Interviewer: The target is the putative HTH-type transcriptional regulator YgaV from Alphaproteobacteria: MNETDALAAFASISSATRLRILKLLVEAGTNGLSAGEIAAAVGATPSRTSFHLSNMSEAGLVTSSRMARQITYRLDFAVVGALMRYILEDCCKNNPTVRACCVTDGGC

The starting design is an 84-residue minibinder: SRVEREILNIFKNAKSFEELSELLLKKAEELLEQYKNDAEAFLEGFGVIFQQIQKLYPDPKDPKLKRQKKELMRRLMAVAARLQ

Predicted structure:
């Protein structure tokens, strides 16, 4: 993941609604959620939800697929993992304190 | 709504994906100018555009159309980013 991709991802999740969508899609896992399910969960109109999902898709965080007559949205967990790795390894240079917080039982 | 009907008419009347893209990008610029002080109305209008694109072109199999959809989505989101 390069800086441009990381900045796009950060900008996308720097929204309360989109962060809530991210959390919903983490919980949904490989099953994903429809736009209607997401709209209901975050209390947004269908049009507003479509805007948020398109924003997250352009940032590479979300994918969609058509299953029969329904579009299902899923989080790209590999992209999320790459973003976290970018912060830890590229930005923080594997600082021992930061790494202990994130990748061991050291907890923050 | 009047904005929703205007957007839906663009989809109905465009003769090609190229024309559709041009008309939608023009409409996106109009929405930005019209609603620069009304983020709710702006996001609602843009949402209709994205909702309709995803409804009509959810997963195009033609490589040219797939590329054109991707470029349109990128350009529309770039317009939306200028609201701030």

What does the site look like?

Designer: Binder helices 3 and 4 meet a target helix. Binder L43, F46, F50, M77 and A80 surround target F51, and binder E40 forms a salt bridge with target R48. On the neighbouring strands, binder Q54 hydrogen-bonds to target S64, while binder P58 rests against target R66 and I71. All structures and outcomes here are computed, and none is confirmed by experiment.

Interviewer: Each round is compared with the parent, the best design so far. Does binder swap Q51E make binding tighter or looser?

Designer: Looser, by prediction. Binder Q51, on helix 3, only grazes target P46, S47 and S50. The variant has no reliable placement, so contacts don't explain the loss.

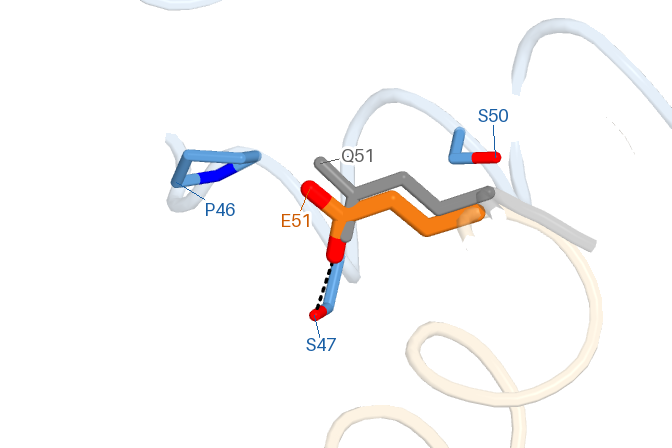
Q51E near target P46, S47 and S50, with the old side chain gray, the new one orange and target residues blue. Each close-up shows one of several predicted models, with close polar atoms joined by dashes; the text follows the consensus of the predictions, so the two can differ.

Interviewer: Could M77S boost binding?

Designer: No, it is expected to reduce it. Binder M77, on helix 4, lies against target F51, S54, N55 and E58. Serine may be too short to reach them, and the pose becomes uncertain.

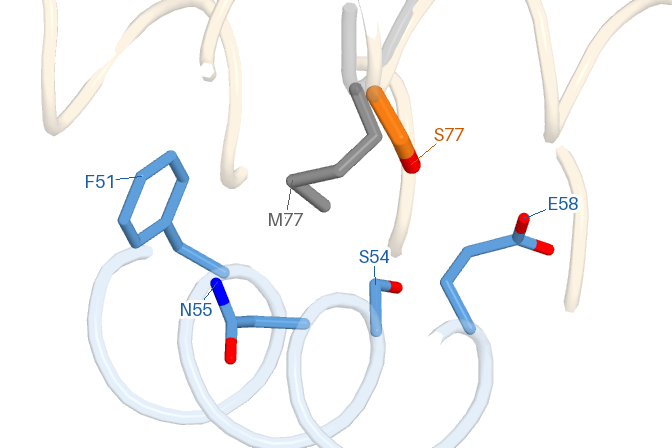
M77S with target F51, S54, N55 and E58.

Interviewer: Does M73H strengthen binding?

Designer: No, predicted binding stays about the same. Binder M73, on helix 4, merely brushes target S54 and E58, so perhaps little is at stake, though the histidine cannot be placed reliably.

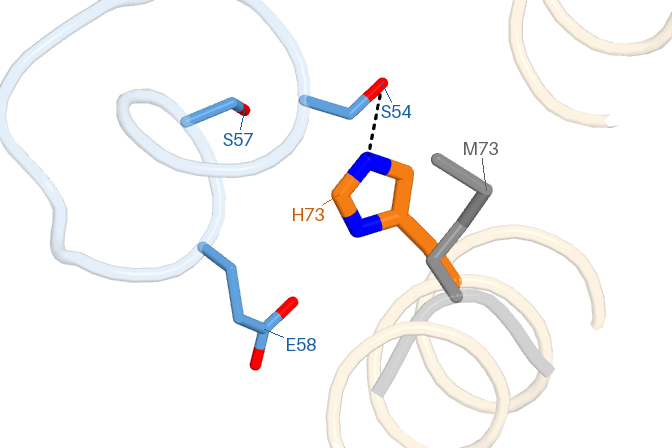
M73H with target S54, S57 and E58.

Interviewer: Does Q54M/M73I outperform the parent?

Designer: It underperforms in the prediction, with no settled pose. Binder Q54, on helix 3, touches target I71 and hydrogen-bonds to S64. Methionine is ill suited to that bond, but the swaps come together, so neither alone takes the blame.

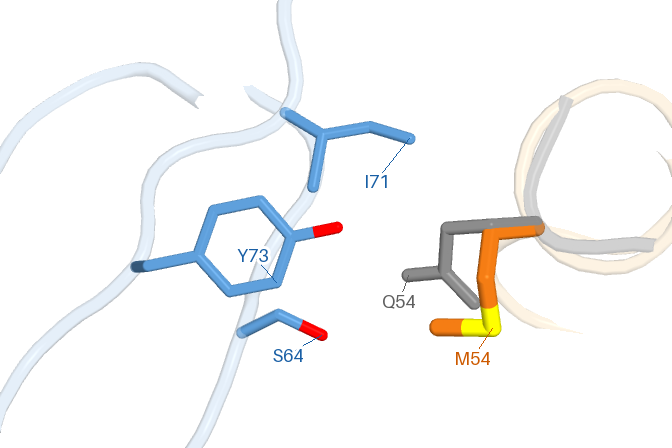
Q54M laid onto the parent's pose, with target S64, I71 and Y73.

Interviewer: Does V48F bind more tightly or more loosely?

Designer: More tightly, as modelled, and it becomes the parent. Both side chains, on helix 3, only skim target S47. Elsewhere, binder E44 gains contact with target T45 and R48, and binder F50 with target S50. The larger ring may help indirectly, by adjusting how the helix sits.

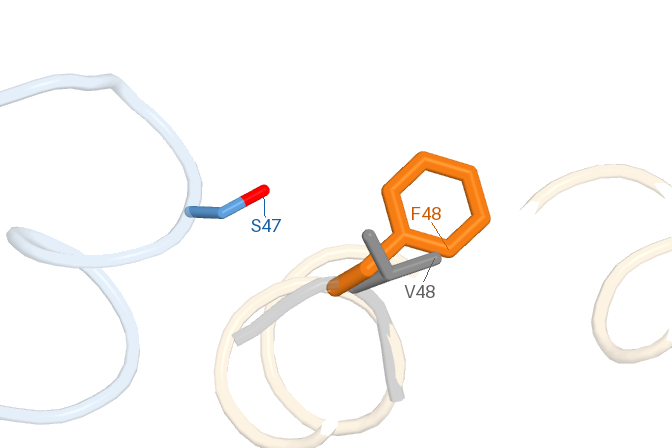
V48F beside target S47.

Interviewer: Could F50M improve the grip?

Designer: No, it is predicted to weaken it sharply. Binder F50, on helix 3, presses against target S50, F51 and S54. Flexible methionine gives no dependable pose, perhaps because it lacks the broad, rigid ring.

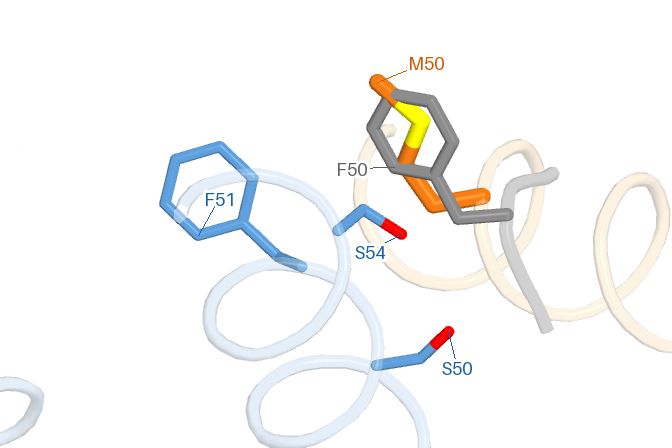
F50M with target S50, F51 and S54.

Interviewer: Does Q51D strengthen binding?

Designer: No, computed binding gets much weaker. In this parent, binder Q51 rests on target S50. Aspartate is shorter and charged, which may suit that contact poorly, but its placement is unresolved.

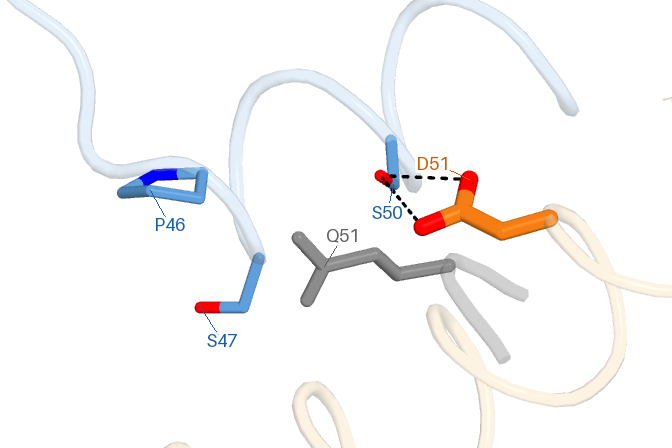
Q51D with target P46, S47 and S50.

Interviewer: Does S21L/L43M beat the parent?

Designer: Predicted performance is on par, so neither swap is kept. Binder position 21, on helix 2, makes no lasting target contact either way. On helix 3, M43 keeps leucine's contact with target F51 and adds R48, while binder M77 loses target F51. Those changes may cancel.

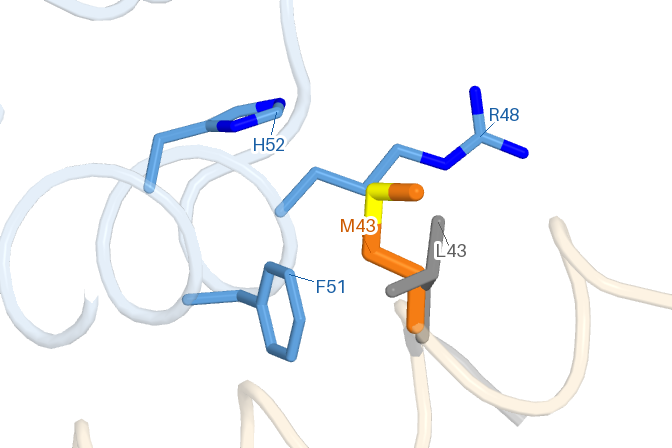
L43M with target R48, F51 and H52.

Interviewer: Is binding tighter or looser with Q54L?

Designer: Far looser, by prediction, and the pose is uncertain. Leucine might still cover target I71, but its side chain cannot hydrogen-bond to target S64. That suggests this spot suits a polar tip.

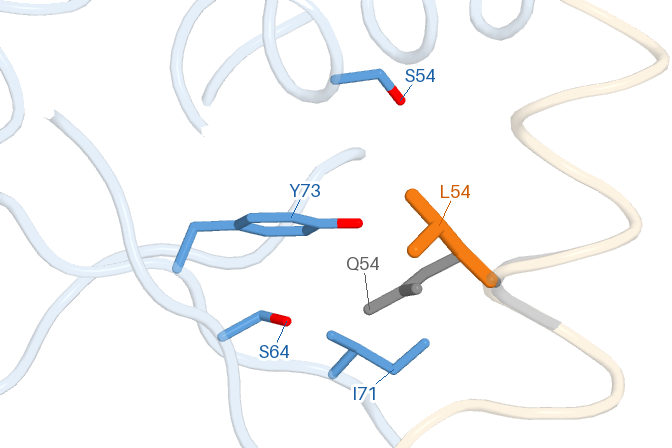
Q54L laid onto the parent's pose, with target S54, S64, I71 and Y73.

Interviewer: Could M77N boost binding?

Designer: Yes, a gain is predicted, and it joins V48F in the parent. Asparagine gives up methionine's packing against target F51 and N55, keeps E58 and hydrogen-bonds to S54. Since serine fares worse on the starting design, polarity alone seems insufficient; the amide probably has the reach as well.

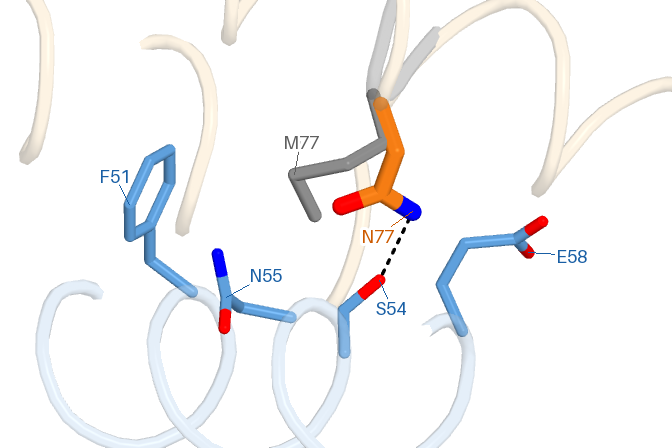
M77N with target F51, S54, N55 and E58.

Interviewer: Does F50L strengthen binding?

Designer: No, modelled binding gets far weaker, with no trustworthy pose. Leucine, like methionine, is hydrophobic, so the fit against target S50, F51 and S54 appears to depend on phenylalanine's size or aromatic shape.

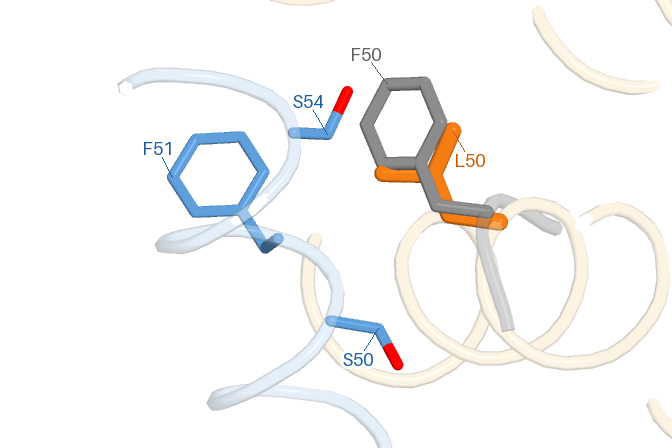
F50L with target S50, F51 and S54.

Interviewer: Does R74Y outperform the parent?

Designer: It is predicted to underperform badly. Binder R74, on helix 4, leans on target E58. Tyrosine removes a positive charge beside that acid, a plausible cost, although the parent shows no salt bridge there and the variant's pose is unclear.

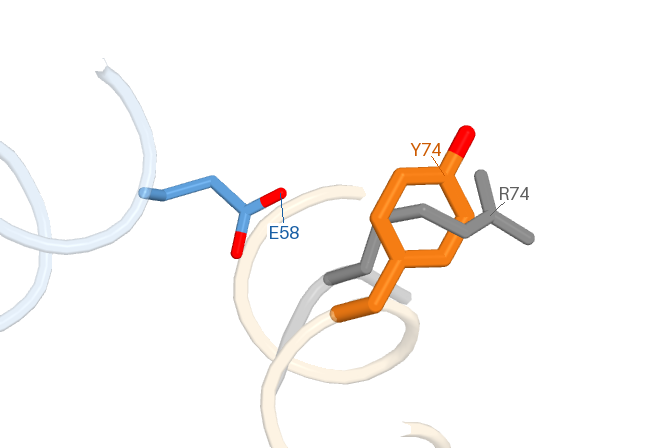
R74Y beside target E58.

Interviewer: Does D59L tighten or loosen binding?

Designer: It loosens predicted binding greatly. Binder D59 sits in a loop, just within reach of target R66, and the leucine variant has no clear placement. So faint a contact explains little; aspartate may offer charge attraction or support the loop's shape.

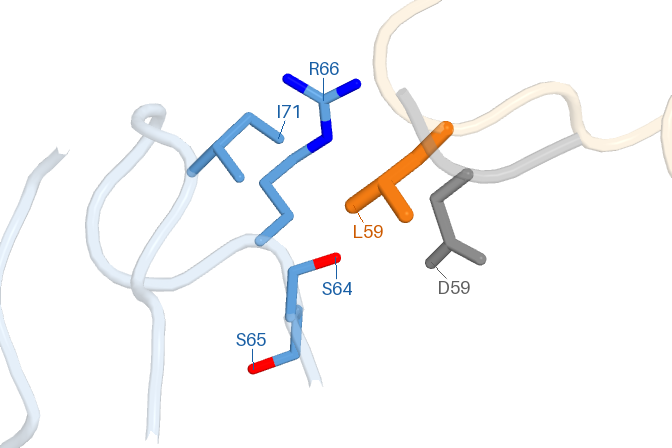
D59L with target S64, S65, R66 and I71.

Interviewer: Could L43E raise affinity?

Designer: Yes, the expected gain is large, and the swap is carried forward. Leucine touches only target F51 in this parent. Glutamate keeps that contact, lies along target R48, forms a salt bridge with it and hydrogen-bonds to target H52. Its carbon stem apparently does leucine's job while its charged end adds partners, although binder Q54 loses its bond to target S64.

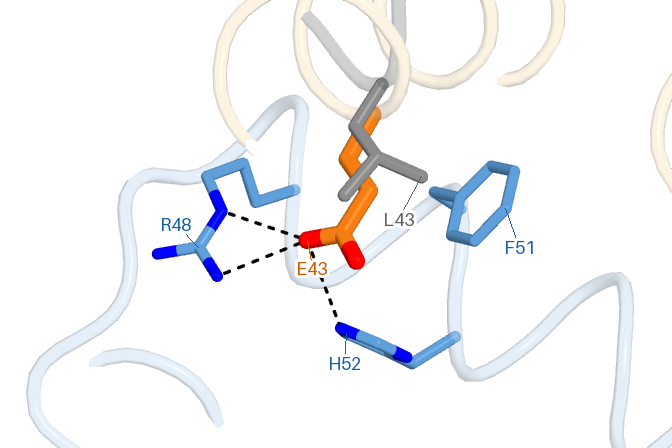
L43E with target R48, F51 and H52.

Interviewer: Does F46M/L83H strengthen binding?

Designer: Yes, computed binding strengthens, and both enter the parent. Binder M46, on helix 3, meets target F51 as phenylalanine does, while loop position 83 has no stable target contact before or after. Binder E43 loses its packing against target R48 and its bond to H52. These contacts don't explain the gain, and neither swap can be credited alone.

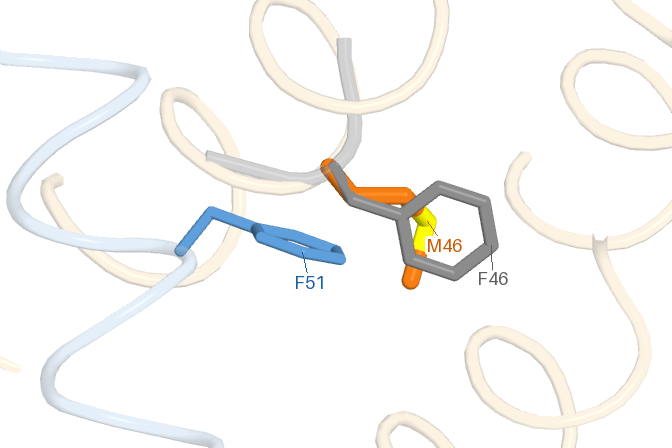
F46M beside target F51.

Interviewer: Does Q51E outperform this parent?

Designer: No, it is predicted to be on par, so glutamine stays. Binder E51 trades glancing contacts with target P46, S47 and S50 for a hydrogen bond to S47, which may just repay the cost of shielding a charge from water. The same swap hurts the starting design, so context seems to matter.

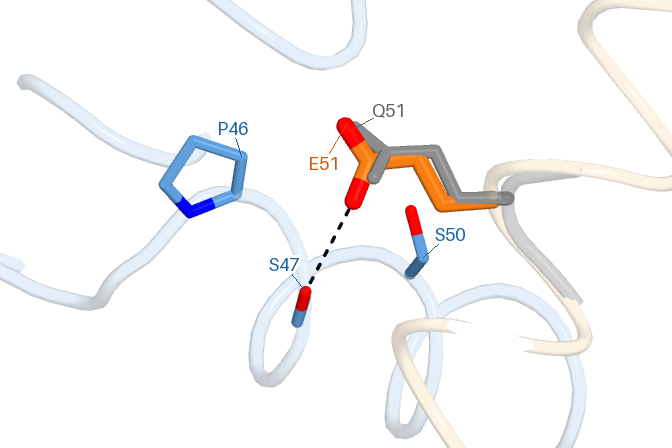
Q51E with target P46, S47 and S50.

Interviewer: Does E44L bind more tightly or more loosely?

Designer: More loosely, as modelled. Binder E44, on helix 3, hydrogen-bonds to target T45 and nestles against T45, S47 and R48. Leucine retains only R48, and a new bond from binder Q51 to target S47 apparently fails to compensate.

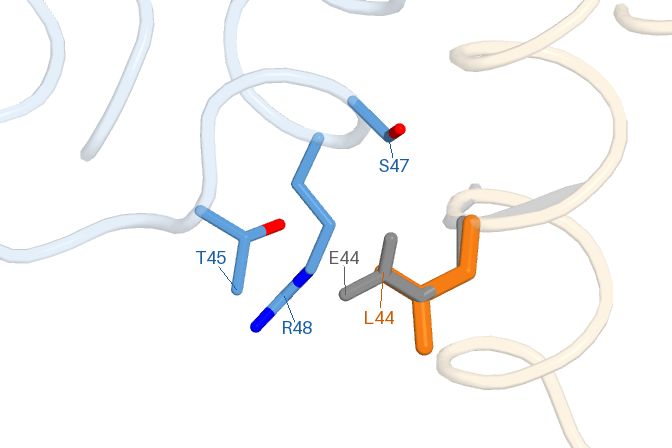
E44L with target T45, S47 and R48.

Interviewer: Which design ranks highest overall?

Designer: The one carrying L43E/F46M/V48F/M77N/L83H, predicted to bind far better than the start, with a confidently modelled interface: SRVEREILNIFKNAKSFEELSELLLKKAEELLEQYKNDAEAFEEGMGFIFQQIQKLYPDPKDPKLKRQKKELMRRLNAVAARHQ

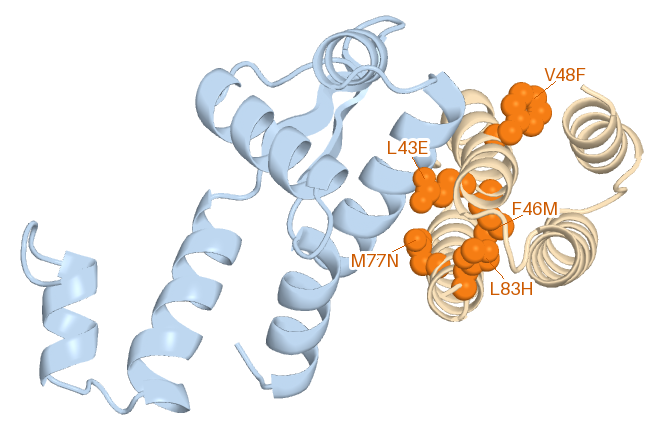
The whole final complex, with the target pale blue, the binder pale orange and side chains that differ from the start as orange spheres.

Interviewer: What does this target want from a binder?

Designer: The predictions favor a hydrophobic centre with well-matched polar edges. Target F51 is enclosed by binder F50, M46, A80 and the stem of E43, and position 50 prefers its aromatic ring to leucine or methionine. Glutamates suit one edge, where binder E40 and E43 pair with target R48 and binder E44 bonds to target T45.

Amides suit binder positions 54 and 77, which in the final design hydrogen-bond to target S64 and S54, respectively. Binder P58 covers target R66 and I71, binder R74 meets target E58, and a bulky binder F48 seems to help indirectly.

The predictions disfavor leucine at binder 44, 54 or 59, tyrosine at 74 and serine at 77. An acid at binder 51 is neutral at best.